# Fitting an antibody to a DapH/DapD/GlmU-related protein

How can an antibody grip a surface that mixes greasy isoleucines, glycines offering only backbone, and positively charged side chains? That is the problem at this site on a DapH/DapD/GlmU-related protein from Bacteroidaceae, whose sequence here may be a single domain. All structures and outcomes below come from computation, and none from measurement.

Target: MDRRDCKKADRQHRNSAPVMIGDDCFIGAGTIILKGVTIGCRTIVGTDSVITKSLPADCIAGGNPCKVIKIRRPLNGC

Starting antibody Fv: VH: EVQLVESGGGLVQPGGSLRLSCAASGFTISDYGMHWVRQAPGKGLEWVAYINPDTNLTSYADSVKGRFTISADTSKNTAYLQMNSLRAEDTAVYYCARVPSEESTDMAYWGQGTLVTVSS VL: DIQMTQSPSSLSASVGDRVTITCRASQSILIEVAWYQQKPGKAPKLLIYSDDLLASGVPSRFSGSRSGTDFTLTISSLQPEDFATYYCQQTDALLLRFTFGQGTKVEIK

Numbering runs sequentially along each chain. Initially, heavy CDR-H3 makes backbone hydrogen bonds to target I69 and I71, while the light chain covers target I44 and I60 and forms salt bridges with K70 and R73. Each variant is made from, and compared with, the best design so far.

## Heavy T105Q

Might the heavy T105Q variant be expected to bind more poorly?

Prediction: Yes, much poorer binding is expected.

This CDR-H3 threonine only grazes target I69 and K70, yet with glutamine the complex cannot be modelled reliably. Perhaps a longer polar side chain fits badly here. Threonine stays.

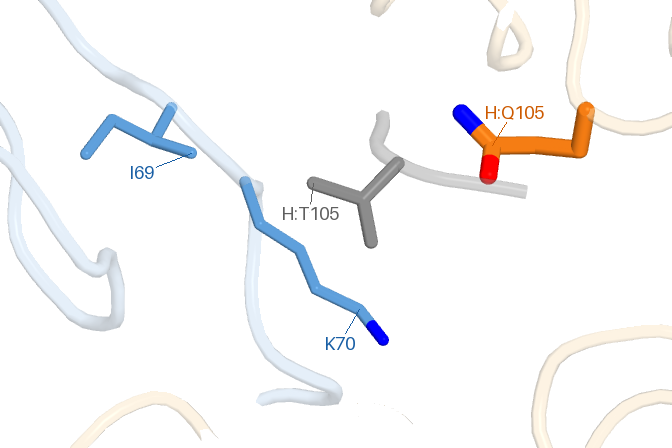
Heavy T105Q overlaid on the earlier pose near target I69 and K70, with the old side chain gray, the new one orange and target residues blue. Dashes in these pictures mark polar contacts in a single prediction; the description keeps to bonds found in a majority of the models.

## Heavy D54R

Would you expect heavy D54R to destabilise the complex?

Prediction: No, the complex is likely stabilised considerably.

The CDR-H2 aspartate's salt bridge with target K67 disappears. Arginine instead lies along K67 and hydrogen-bonds to the V68 backbone, while heavy T55 and N56 gain bonds to the target N64 backbone. These bonds apparently outweigh the charge pair. D54R is carried forward.

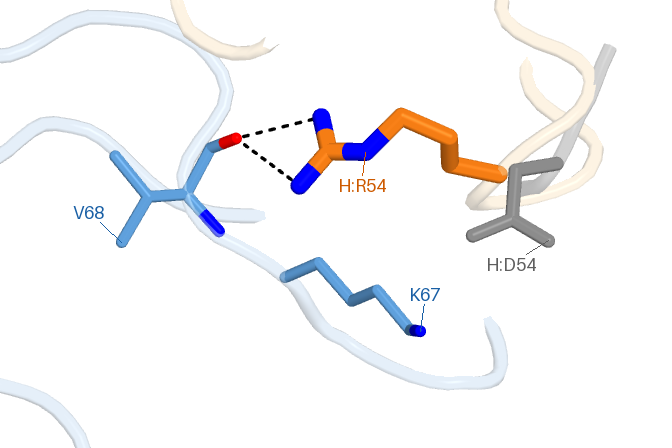
Heavy D54R beside target K67 and V68.

## Heavy R54P and L57Y

What verdict would you give heavy R54P with L57Y?

Prediction: Unfavourable; modelled binding drops sharply.

Proline cannot donate arginine's hydrogen bond to target V68, and the neighbouring bonds to N64 vanish too. Tyrosine trades leucine's contact with target G63 for G46 and I69. Lost CDR-H2 bonding is a plausible cause, though either mutation could contribute. Neither is kept.

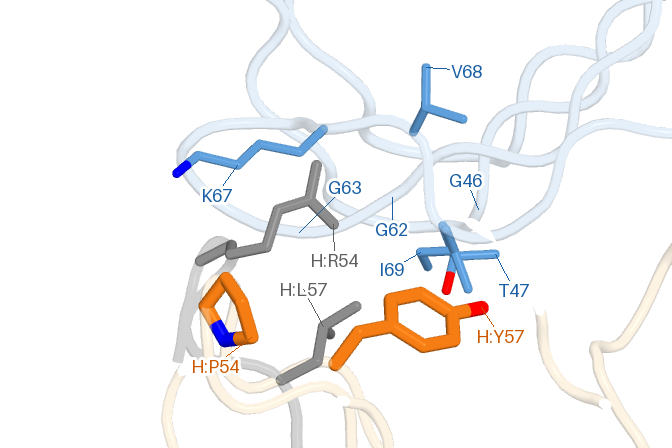
Heavy R54P and L57Y near target G46, G62, K67 and I69.

## Heavy S104Y and T105Y

Suppose we introduce heavy S104Y and T105Y. What happens to binding?

Prediction: Binding is expected to decrease greatly.

Heavy S104 bonds backbone to backbone with target I69, and T105 sits alongside. With two tyrosines, no dependable pose emerges, possibly because the rings crowd this close approach. Both are discarded.

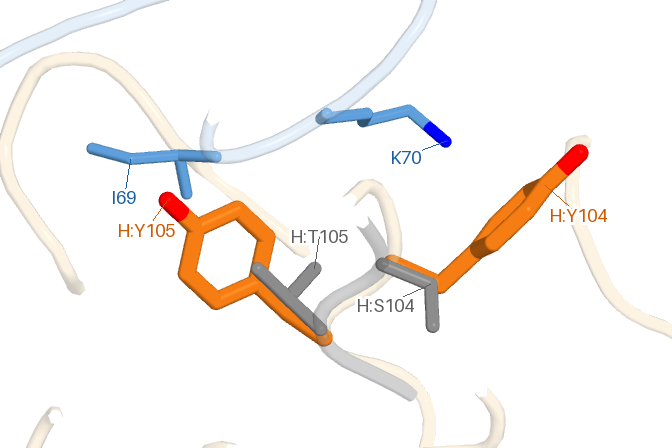
Heavy S104Y and T105Y overlaid on the earlier pose near target I69 and K70.

## Heavy Y50L and light L30I

Should heavy Y50L and light L30I go into an affinity-maturation round?

Prediction: No; they seem to undermine modelled binding severely.

In CDR-L1, isoleucine preserves leucine's contact with target I44. Heavy position 50 loses its faint touch on target I69, and heavy R54 and L57 lose contact with target K67 and G63, respectively. The pair may unsettle CDR-H2 and is dropped.

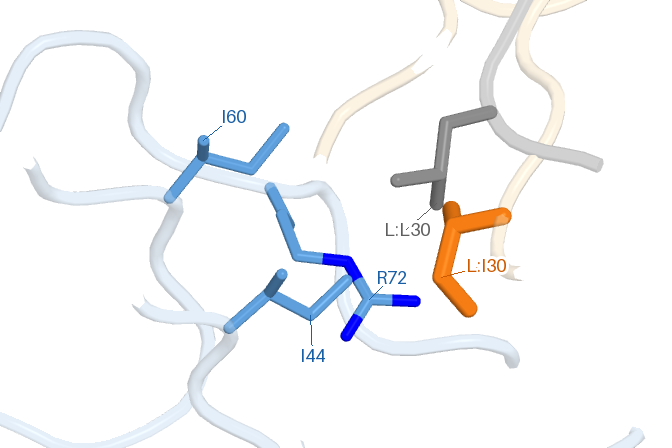
Light L30I near target I44, I60 and R72.

## Heavy E103D and S104F

Is heavy E103D with S104F likely to strengthen binding?

Prediction: No, it probably weakens it greatly.

Heavy E103 rests against target V68 and I71, next to the backbone bond from heavy S104 to target I69. Shortening one side chain and enlarging the other leaves the pose uncertain, so contacts cannot assign blame. Neither mutation stays.

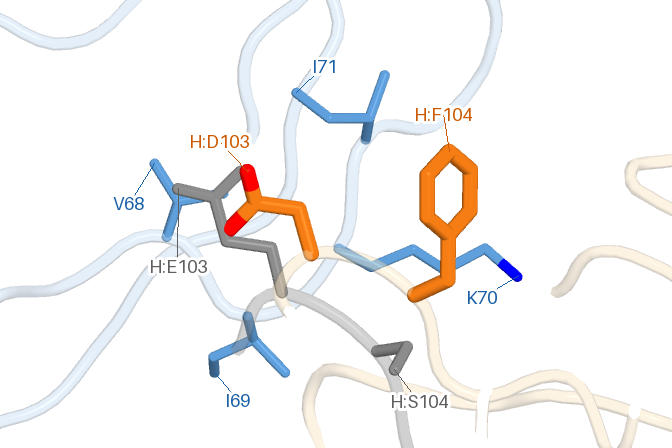
Heavy E103D and S104F beside target V68 through I71.

## Heavy T55V and light L96Y

Might heavy T55V with light L96Y be expected to bind more poorly?

Prediction: No; it should bind better.

Valine, a nonpolar match for threonine's shape, keeps the backbone bond to target N64 and adds contact with G63. In CDR-L3, leucine touches only target I69. Tyrosine also covers G46 and G62, and hydrogen-bonds to S49 and the G46 and T47 backbones. Glycines plausibly leave room for its ring, although the two mutations' effects are not separated. Both are carried forward.

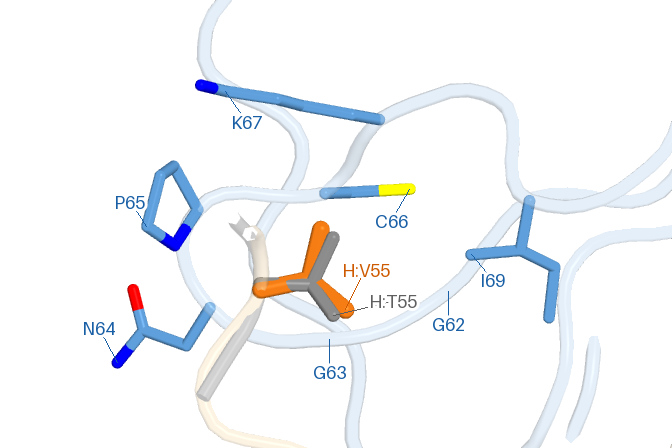
Heavy T55V near target G62, G63, N64 and K67.

## Heavy Y50T

Would you expect heavy Y50T to destabilise the complex?

Prediction: Yes, the complex is likely much less stable.

Tyrosine merely brushes target I69, and threonine makes no lasting contact. Yet heavy V55 loses its hold on target G62, G63 and N64. Both replacements of Y50 accompany changed CDR-H2 contacts, suggesting that the ring supports this loop. Tyrosine stays.

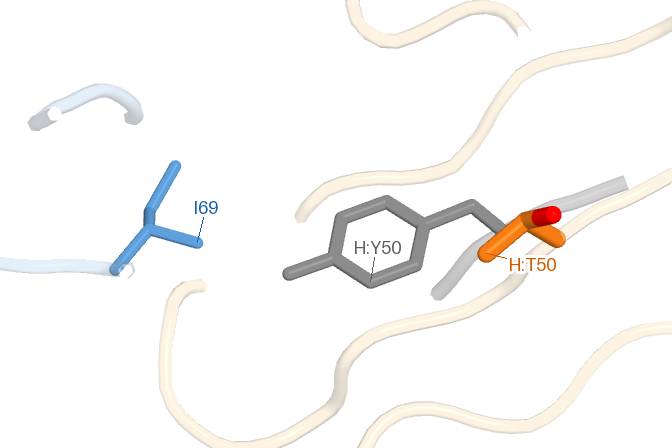
Heavy Y50T near target I69.

## Light L30F and Y96G

What verdict would you give light L30F with Y96G?

Prediction: Unfavourable; computed binding goes down steeply.

Phenylalanine keeps leucine's contacts with target F26 and I44. Glycine gives up all of tyrosine's packing and hydrogen bonds, and light L94 loses its bonds to target T47. The missing tyrosine is the likelier cause, but the pair is only assessed together. It is set aside.

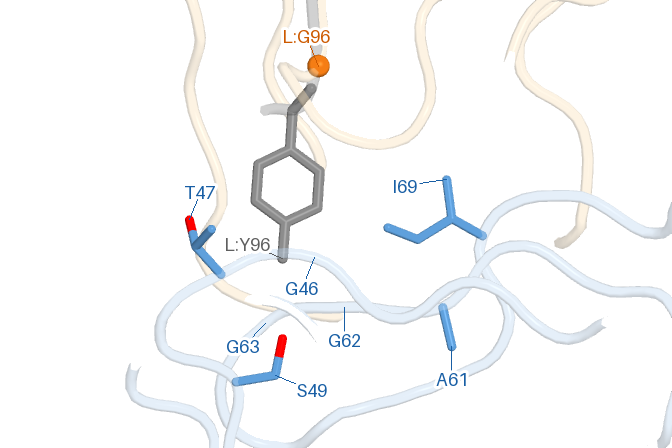
Light Y96G near target G46, T47, S49, G62 and I69.

## Light A93S

If we introduce light A93S, what happens to binding?

Prediction: Binding is expected to decrease.

Both side chains touch target I44 and I60 from CDR-L3, so the contacts alone do not explain the result. A hydroxyl may be costly to bury against two isoleucines. Alanine stays.

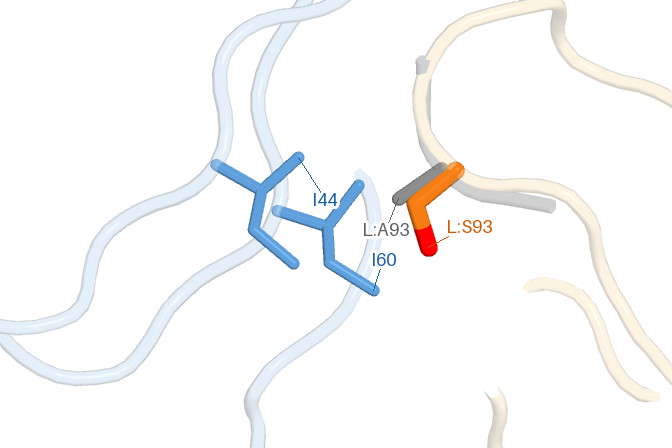
Light A93S against target I44 and I60.

## Light A93R and L94D

Should light A93R and L94D go into an affinity-maturation round?

Prediction: No; they appear to weaken modelled binding drastically.

Arginine retains alanine's contact with target I44 but loses I60. Aspartate loses leucine's contact with I44 and its backbone bonds to target T47. Charges probably suit this greasy patch poorly, and neither is kept.

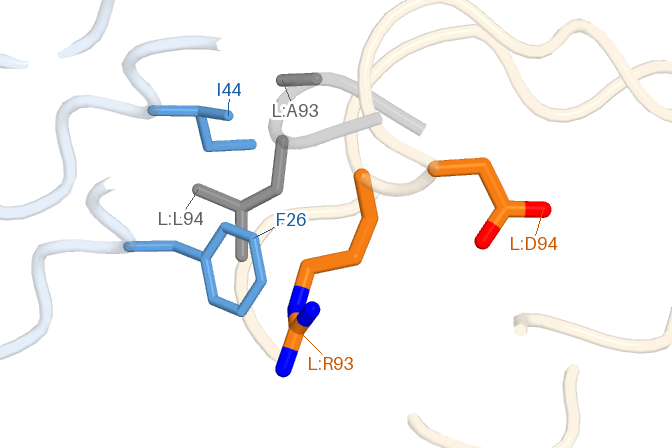
Light A93R and L94D near target F26 and I44, with the old binder overlaid on the new pose.

## Heavy S104A and T105I

Is heavy S104A with T105I likely to strengthen binding?

Prediction: Yes, stronger binding is likely.

Alanine preserves serine's backbone bond to target I69. Isoleucine keeps threonine's contact with target K70 and also nestles against I69, while light S50 gains hydrogen bonds to K70 and the R72 backbone. Isoleucine branches near the backbone like threonine, so it may add nonpolar surface without crowding. Credit belongs to the pair, which is carried forward.

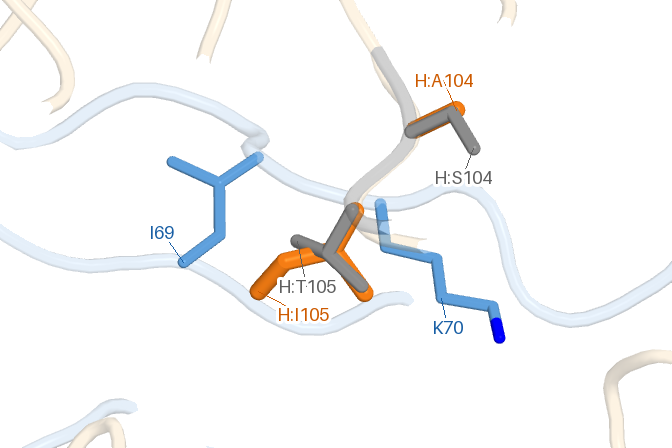
Heavy S104A and T105I beside target I69 and K70.

## Heavy V55L and I105F

Might heavy V55L with I105F be expected to bind more poorly?

Prediction: Yes, far poorer binding is expected.

Leucine loses valine's contacts with target G62 and G63, and phenylalanine trades target K70 for I60. Heavy R54 and E103 lose their bonds to the target backbone, and R54 sits near the like charge of target K67. The extra bulk may displace both loops. Neither mutation stays.

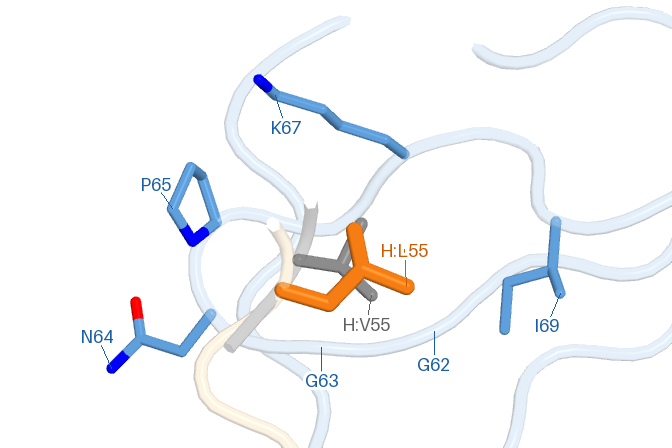
Heavy V55L near target G62, G63, K67 and I69.

## Heavy A104V and light A93G

Would you expect heavy A104V with light A93G to destabilise the complex?

Prediction: Yes, it is likely destabilised substantially.

With valine, the backbone bond to target I69 is lost. Glycine only skims target I44 and I60, where alanine's methyl sits snugly. One position may now be overfilled and the other underfilled. Both alanines remain.

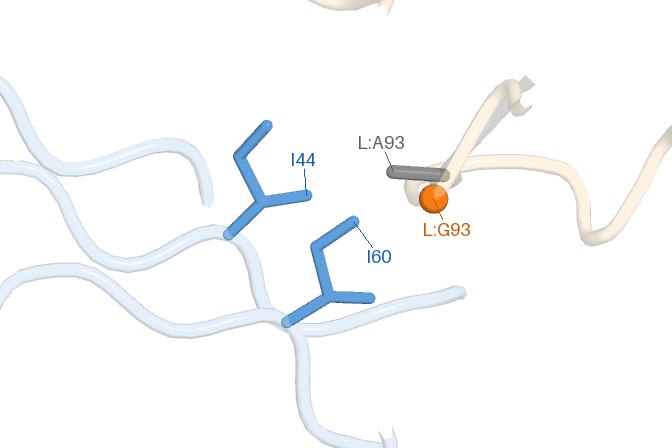
Light A93G beside target I44 and I60.

## Heavy E103L and light L94T

What verdict would you give heavy E103L with light L94T?

Prediction: Unfavourable; modelled binding goes down.

Leucine reproduces glutamate's contacts with target V68 and I71. Threonine keeps the backbone bonds to target T47 but touches F26 instead of I44. Less cover for I44 may matter, though the contacts give no firm explanation. The pair is dropped.

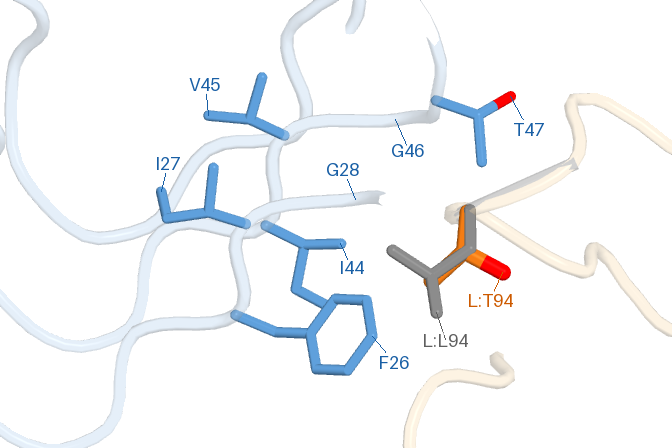
Light L94T near target F26, I44 and T47.

## Heavy D31N

Suppose we introduce heavy D31N. What happens to binding?

Prediction: Binding is expected to stay about the same.

Neither residue makes sustained target contact from CDR-H1, so removing the charge probably matters little. Aspartate stays.

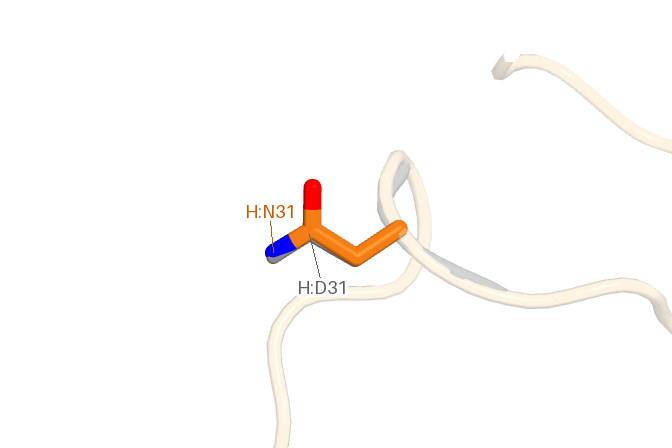
Heavy D31N, with no target residue close enough to draw.

## What this target wants from a binder

The best design overall carries heavy D54R, T55V, S104A and T105I with light L96Y. It has a confidently modelled interface and is predicted to bind far better than the starting antibody.

Final design: VH: EVQLVESGGGLVQPGGSLRLSCAASGFTISDYGMHWVRQAPGKGLEWVAYINPRVNLTSYADSVKGRFTISADTSKNTAYLQMNSLRAEDTAVYYCARVPSEEAIDMAYWGQGTLVTVSS VL: DIQMTQSPSSLSASVGDRVTITCRASQSILIEVAWYQQKPGKAPKLLIYSDDLLASGVPSRFSGSRSGTDFTLTISSLQPEDFATYYCQQTDALLYRFTFGQGTKVEIK

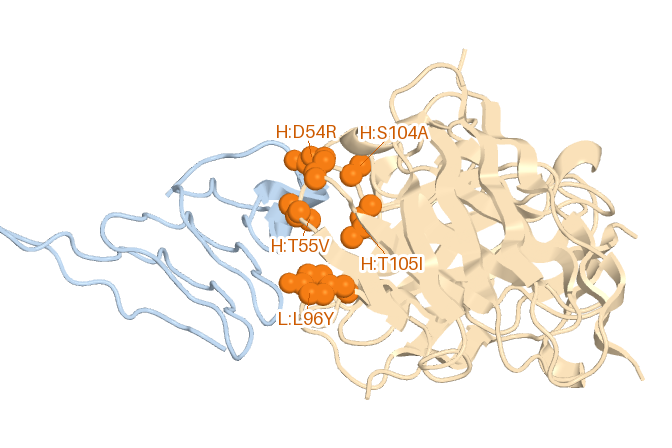
The final complex, with the target pale blue, the binder pale orange and side chains that differ from the start as orange spheres.

The predictions favour hydrogen bonds to the target's backbone, surrounded by closely fitted side chains. In the heavy chain, that means arginine at 54 reaching target V68, compact valine at 55 over G62 and G63, and tyrosine retained at 50, apparently as support. Along target V68 to I71, they favour heavy E103, a small residue at 104 and branched, nonpolar isoleucine at 105.

In the light chain, the preferred arrangement has nonpolar L30, A93 and L94 covering the patch of target F26, I44 and I60, with Y96 supplying both a ring and hydrogen bonds near target G46 to S49. Acidic heavy D106 and light E32 and D52 pair with the target's basic K70, R72 and R73, though none is varied here.

The predictions argue against glutamine at heavy 105, smaller residues at heavy 50 and a polar side chain at light 93. Less certainly, because these changes come in pairs, they also disfavour extra bulk at heavy 55 and 104, aromatic rings at heavy 105, charges at light 93 and 94, and removal of the light Y96 ring.